# Swapping side chains on a minibinder for replication factor A protein 3

The target is replication factor A protein 3 from Pucciniales.

Target sequence: MDAPTPRINSSMLPNYIGRVVRISGKLISLQTEAVIESTDGGQITVIVAPNSLIGSDTFLEIIGKVESDNTIREMDTCNFGENYDLQLAQAVVEITNNPMFVSKQHPCFDLS

Starting binder: SLLREVRRRLPGADPPYLELLAELADFMIDFGIPLKVIEEVYRDLAEQHPHAISPRTFKAFLRIVREEWRRRQSQ

This is the structural model for those sequences.
């Protein structure tokens, strides 16, 4: 149980049901539940914790347990304010979950 | 950890991006990606996202990544 918490986006939720994940996004609405727009543009429903740290910031990161293909249960939150580059965050998600890097199929491994 | 070293050496930098980039560096080093590929990845990211990472902060961050890469190779 010492593997790092995976950083994923909305398209990957079905593959992580039951697991704790890290998702950066933009806060769309916060009522009984929160809705965020993940780094790939997909929307995710967040089941808000009783002591939720979700504030009014536009950008945030949720650490939570995936409950369904579109829902996570909040465990922790970092608020990033109004200026955050979600495209950079998406690039990190893509690299860390890129089958070519994980499978070592990236051209760099052919040259070394 | 790489994040701890980054926070120690770049305390005034933009924390949300440094944490993200440090996590990526940890991943690539542990996965065994060659250093020159790691440097190319970060060069590409800096070119595509010039407003997120200042050139000065990027240079300092990349120096830390190189040092950590070398350290893990010697262990």

Every structure and every claim about binding here comes from computational prediction, not measurement.

## Proline 15 to arginine, proline 16 to asparagine, phenylalanine 31 to histidine

Is predicted binding better after these swaps to the binder? Better, yes, and the variant becomes the parent, the design that later swaps build on.

Binder position 15 has no steady contact before or after, and Asn16 lies against target Phe80 and Tyr84 as the proline did. His31 only grazes target Phe101, Val102, Lys104 and Phe109, where the phenylalanine was packed, while binder Phe27 picks up target Ile95. Removing prolines may steady the second helix, but no swap can take the credit alone.

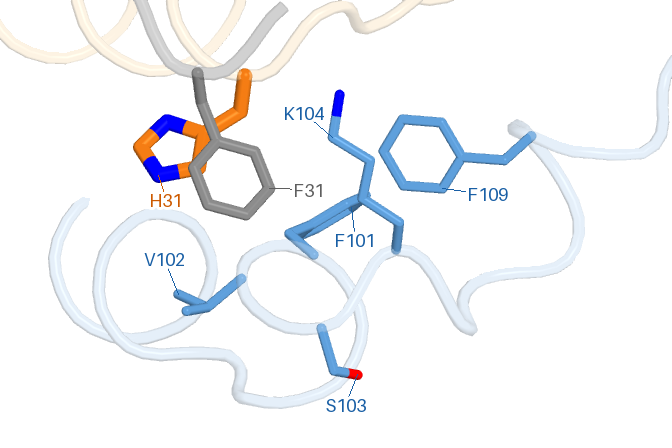
Phenylalanine 31 to histidine, with the old side chain gray, the new one orange, and target Phe101, Val102, Lys104 and Phe109 blue. Throughout, dashed lines are the polar contacts of just the one model drawn; the text follows the consensus of the predictions, so the two can differ.

## Tyrosine 17 to asparagine, leucine 21 to isoleucine

Do these second-helix swaps make the modelled association less stable? No, it becomes more stable, and this variant is the new parent.

Asn17 keeps the tyrosine's contact with target Tyr84 and its hydrogen bond to the target's Asp85 backbone, but gives up packing against Asp85 and Leu88. Ile21 now reaches target Leu88, where the leucine made no steady contact. Binder Leu20 trades target Arg7 for Tyr84, and Glu23 replaces Glu19 as the binder's salt-bridge partner for target Arg22. Plausibly, a compact polar residue at 17 and a branched hydrophobe at 21 divide the work well.

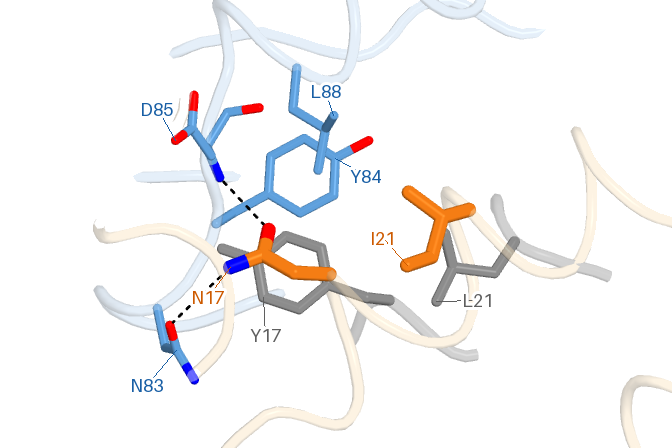
Tyrosine 17 to asparagine and leucine 21 to isoleucine, with target Asn83, Tyr84, Asp85 and Leu88.

## Asparagine 17 to phenylalanine, leucine 20 to asparagine, leucine 24 to phenylalanine

Does this trio give better predicted affinity than the parent has? No, far poorer, so the parent stays.

The variant has no reliable placement on the target. In the parent, Leu20 sits against target Tyr84, Leu88, Ala89 and Val92, and Leu24 against Val92 and Ile95. A polar amide on that greasy surface, flanked by new rings, probably fits badly.

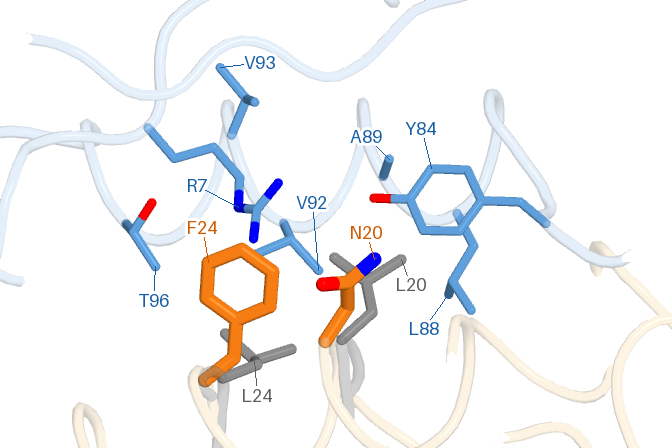
Leucine 20 to asparagine and leucine 24 to phenylalanine, laid onto the earlier design's pose beside target Tyr84, Leu88, Ala89 and Val92.

## Aspartate 30 to tryptophan, alanine 52 to arginine

Is computed binding better with this pair, or not? It's worse, and both swaps are dropped.

Binder Asp30 only brushed target Met1, whereas Trp30 covers Met1 through Pro4 and hydrogen-bonds to the Asp2 backbone. In a binder loop, Arg52 keeps alanine's contact with target Asp85 and adds a salt bridge. These gains don't explain the decline, though a chain end and an exposed charge may offer little to grip.

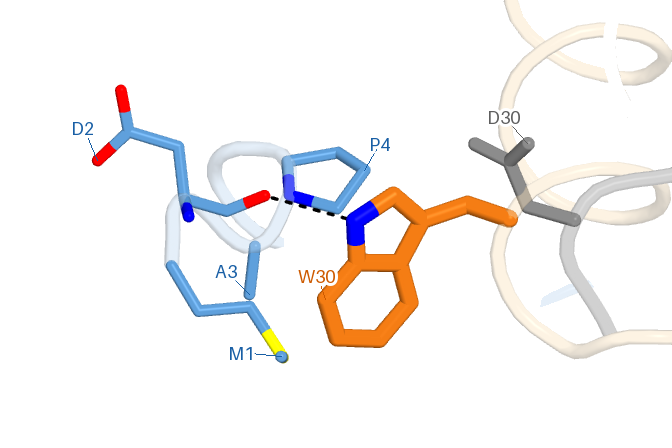
Aspartate 30 to tryptophan, with target Met1, Asp2, Ala3 and Pro4.

## Leucine 20 to tyrosine, phenylalanine 27 to tyrosine

Do two tyrosines make the predicted association less stable? Yes, much less, and the parent is unchanged.

No convincing complex emerges. Tyr20 may be too bulky for the leucine's spot by target Ala89, and Tyr27 adds a hydroxyl to a ring that rested on target Thr96. Either could be responsible.

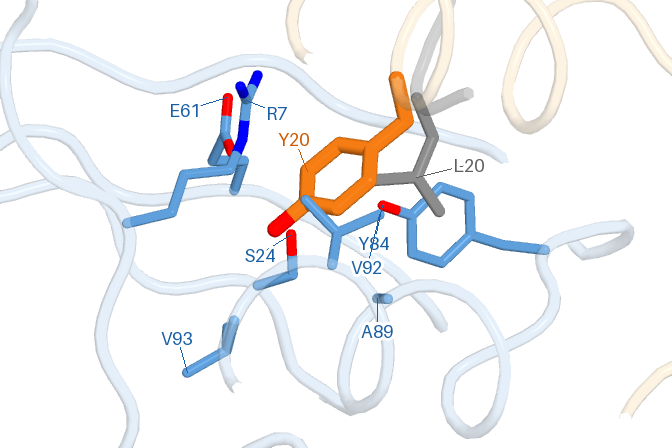
Leucine 20 to tyrosine, with target Arg7, Tyr84, Ala89 and Val92.

## Leucine 20 to valine, phenylalanine 27 to histidine

Does this variant have better expected affinity than the parent? No, much poorer, so it is set aside.

Its position on the target is uncertain. Valine shortens the binder's reach toward target Leu88 and Val92, while histidine offers target Thr96 a smaller, more polar ring. Both could thin the helix's hydrophobic face.

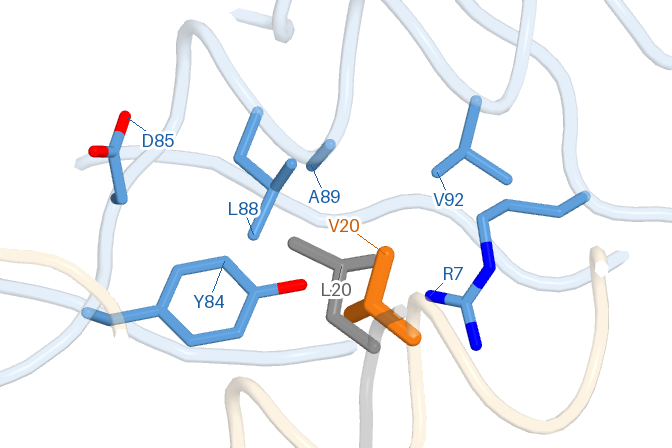
Leucine 20 to valine, with target Tyr84, Leu88, Ala89 and Val92.

## Leucine 20 to asparagine, arginine 63 to glutamate

Is modelled binding better after these two swaps? No, it's far worse, and neither is kept.

Asn20 hydrogen-bonds to target Arg7 and Tyr84 and still meets Ala89 and Val92, but loses Leu88. Position 63, in the binder's fourth helix, has no steady contact either way. That points to position 20, where hydrogen bonds seem a poor substitute for hydrophobic packing, though the charge reversal could also matter.

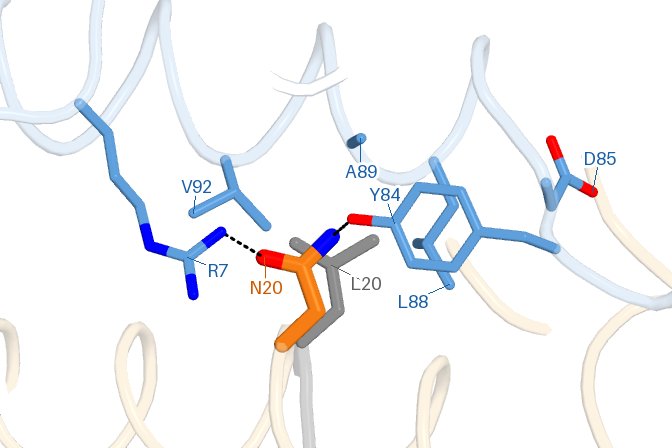
Leucine 20 to asparagine, with target Arg7, Tyr84, Leu88, Ala89 and Val92.

## Asparagine 17 to leucine, aspartate 30 to isoleucine

Do these hydrophobic swaps destabilize the computed association? Yes, severely, so the parent stands.

Leu17 rests on target Tyr84 and Asp85 but lacks the hydrogen bond to the Asp85 backbone. Binder Asn16 also loses its bond to the target's Phe80 backbone, and Ile30 finds no steady partner. The lost backbone bonds are a likely cause.

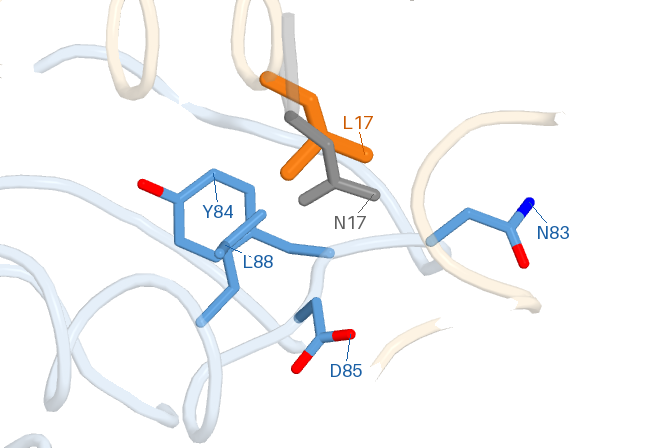
Asparagine 17 to leucine, with target Asn83, Tyr84, Asp85 and Leu88.

## Phenylalanine 27 to glycine, leucine 45 to lysine, alanine 52 to threonine

Does this combination improve on the parent's predicted affinity? No, affinity is far poorer, and the variant is discarded.

The binder no longer docks with any certainty. Glycine removes the ring that met target Thr96 and tends to loosen helices. Lysine brings a charge where Leu45, in the binder's third helix, touched target Leu88, and threonine adds bulk near target Asp85. Their separate effects are unknown.

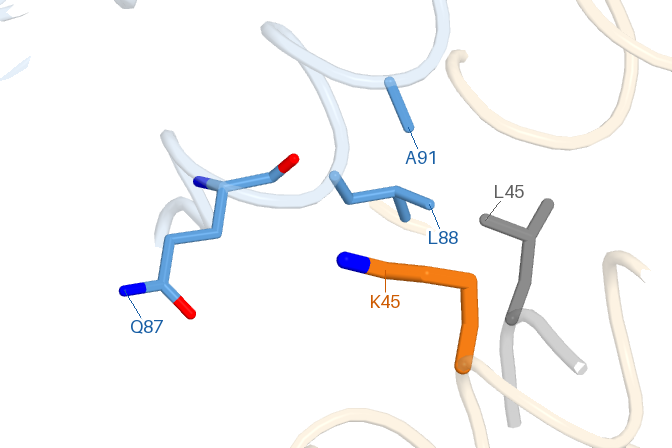
Leucine 45 to lysine, with target Gln87, Leu88 and Ala91.

## Glutamate 23 to arginine, valine 37 to alanine

Is binding expected to be better after this pair? No, it's much worse, and the parent carries on.

Binder Glu23 formed salt bridges with target Arg7 and Arg22, and Arg23 puts a positive charge beside those same residues. Ala37, in the third helix, still touches target Cys108 as valine did. Repulsion is the likeliest explanation.

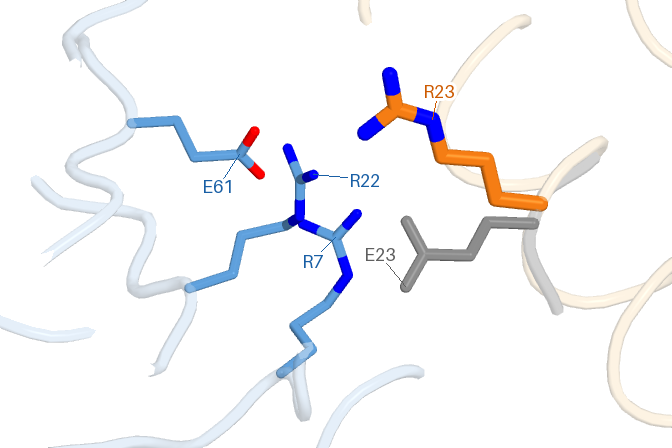
Glutamate 23 to arginine, with target Arg7, Arg22 and Glu61.

## Leucine 24 to phenylalanine, leucine 45 to asparagine

Does replacing these leucines make the modelled association less stable? Yes, far less, so both leucines stay.

No dependable binding geometry appears. Phe24 may crowd target Val92 and Ile95, while Asn45 takes a hydrophobic partner away from target Leu88. Both variants carrying Phe24 fail to dock clearly, but each has other swaps too.

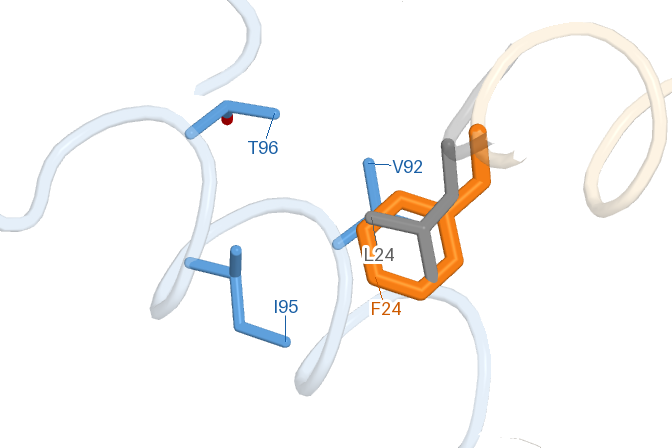
Leucine 24 to phenylalanine, with target Val92, Ile95 and Thr96.

## Leucine 20 to valine, valine 37 to alanine

Do two smaller side chains give better computed affinity than the parent's? No, poorer, and they are not carried forward.

Val20 keeps target Leu88, Ala89 and Val92 but exchanges Tyr84 for Arg7, and Ala37 holds on to target Cys108. The loss is milder than when either swap appeared earlier, suggesting that their partners then, His27 and Arg23, did much of that damage.

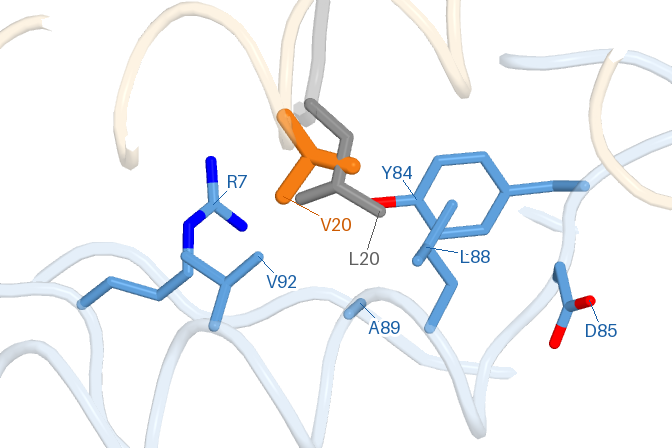
Leucine 20 to valine, with target Arg7, Tyr84, Leu88, Ala89 and Val92.

## Leucine 20 to isoleucine, isoleucine 21 to serine

Is predicted binding better after these neighboring swaps, or not? It's far worse, and the parent remains.

Ile20 meets the same target residues as leucine, but Ser21 scarcely reaches target Leu88. Binder His49 also leaves Leu88, and Glu23 loses its bridge to target Arg22. Uncovering Leu88 probably hurts, although isoleucine's different shape may contribute.

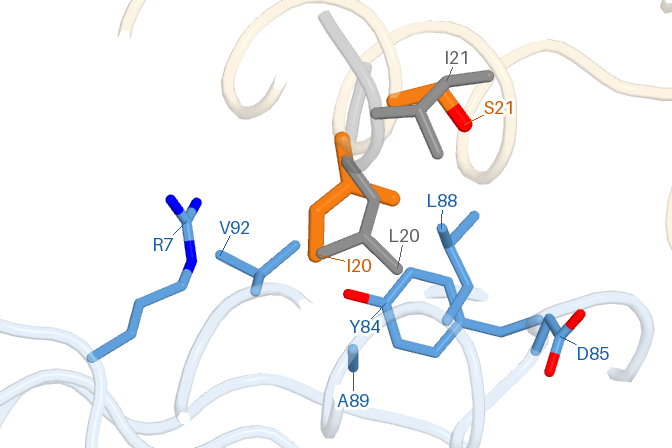
Leucine 20 to isoleucine and isoleucine 21 to serine, with target Tyr84, Leu88, Ala89 and Val92.

## Alanine 13 to glycine, aspartate 30 to threonine

Do these swaps make the expected association less stable? No, stability is about the same, and the parent is retained.

Gly13, in a binder loop, keeps alanine's backbone hydrogen bond to target Asn83, which needs no side chain. Thr30 gives up only a faint touch on target Met1.

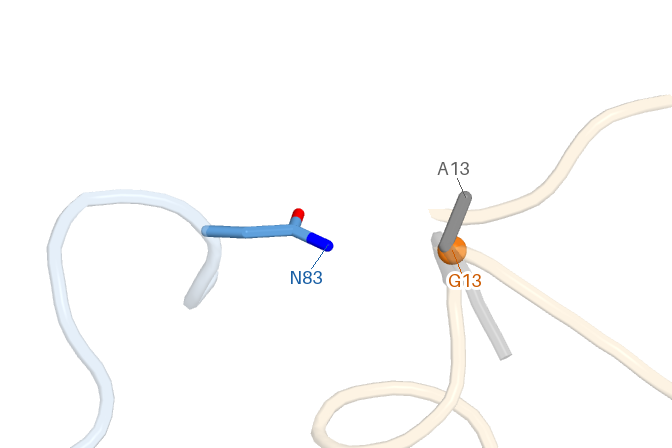
Alanine 13 to glycine, with target Asn83.

## Alanine 13 to proline, isoleucine 33 to phenylalanine

Do these loop swaps give better predicted affinity than the parent has? Yes, and the variant becomes the parent.

Pro13 preserves the backbone bond to target Asn83, and Phe33 sits against target Phe101 and Phe109 as isoleucine did. Binder Leu20 slips off target Val92. The contacts alone don't account for the gain, but proline may stiffen its loop, and a ring may nest better among the target's aromatics.

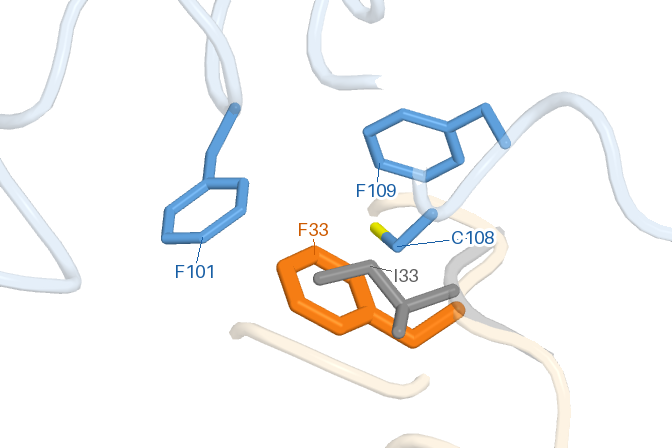
Isoleucine 33 to phenylalanine, with target Phe101, Cys108 and Phe109.

## Glycine 32 to alanine, phenylalanine 33 to proline, alanine 52 to tyrosine

Is modelled binding better after these three? No, it's worse, so the parent is kept.

Pro33 retains target Phe109 but loses Phe101, and Ala32 skims Phe109 without glycine's slight touch on target Lys104. Tyr52 adds target Leu88 to its Asp85 contact. Binder Met28 moves onto target Phe101, while Phe27 loses target Val102. Losing the ring at 33, or reshaping its loop, may outweigh the additions.

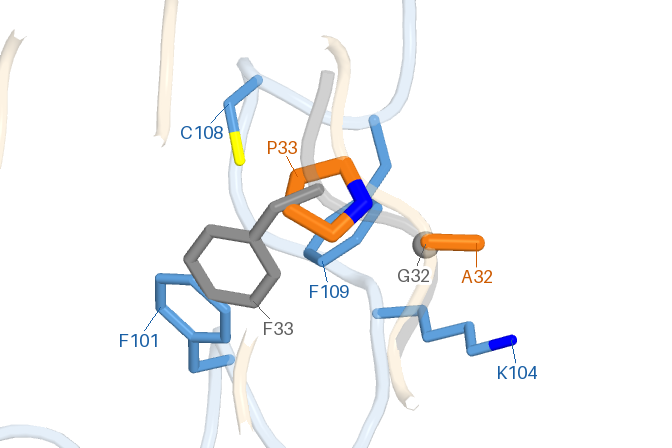
Phenylalanine 33 to proline and glycine 32 to alanine, with target Phe101, Lys104, Cys108 and Phe109.

## Asparagine 17 to histidine, isoleucine 21 to leucine, glutamate 23 to serine

Does this set make the computed association less stable? No, it is about as stable, and the parent stays.

His17 keeps the hydrogen bond to the target's Asp85 backbone, Leu21 still meets target Leu88, and Ser23 replaces the salt bridge to target Arg7 with a hydrogen bond. Binder Pro13 and Asn16 lose their hydrogen bonds, while His49 gains one to target Asp85. These trades appear to balance.

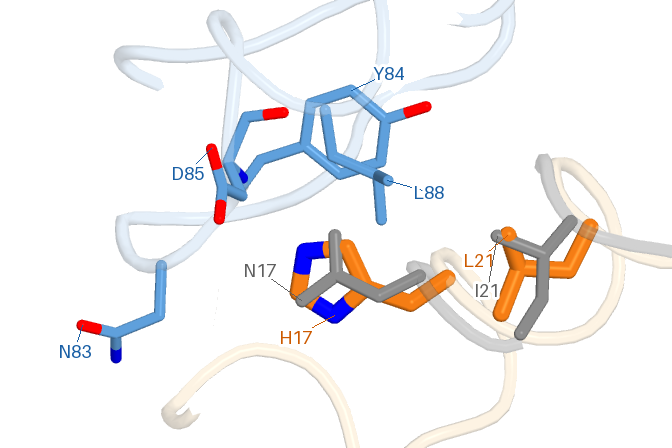
Asparagine 17 to histidine and isoleucine 21 to leucine, with target Asn83, Tyr84, Asp85 and Leu88.

## The best design and what the target wants

The best design is the variant that introduced Pro13 and Phe33, which also inherits Arg15, Asn16, Asn17, Ile21 and His31. Its interface is modelled with confidence, and it is predicted to bind far better than the starting binder.

Final binder: SLLREVRRRLPGPDRNNLELIAELADFMIDHGFPLKVIEEVYRDLAEQHPHAISPRTFKAFLRIVREEWRRRQSQ

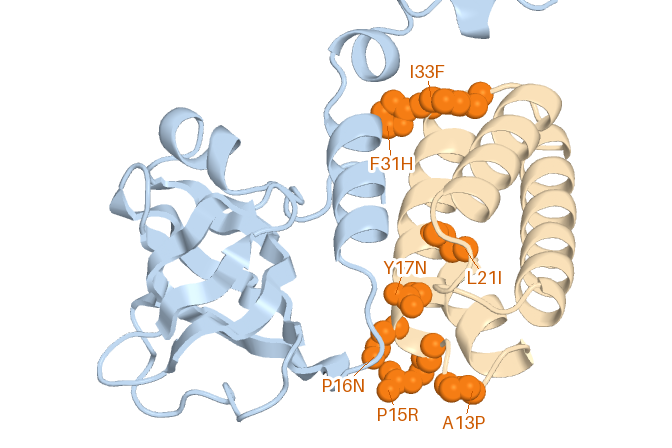
The whole final complex, with the target pale blue, the binder pale orange and the side chains that differ from the start as orange spheres.

The predictions favor a hydrophobic face along the target's helix from Leu88 to Thr96. On the binder, that means leucine at 20, 24 and 45, isoleucine or leucine at 21, and phenylalanine at 27. Every variant that replaces Leu20, Leu24, Phe27 or Leu45 fares worse, though always with other swaps present. Nearby, binder Phe33 suits target Phe101 and Phe109, and Val37 meets target Cys108.

Around that core, they favor polar partners: asparagine at binder position 16 for the target's Phe80 backbone, asparagine or histidine at 17 for its Asp85 backbone, and glutamate, or possibly serine, at 23 facing its Arg7. Proline fits at 13, where the binder's backbone bonds to target Asn83.

They disfavor a positive charge at 23, a purely hydrophobic residue at 17, and polar or bulkier replacements in the core. Extra contacts from binder positions 30 and 52 bring no predicted benefit in the combinations tried.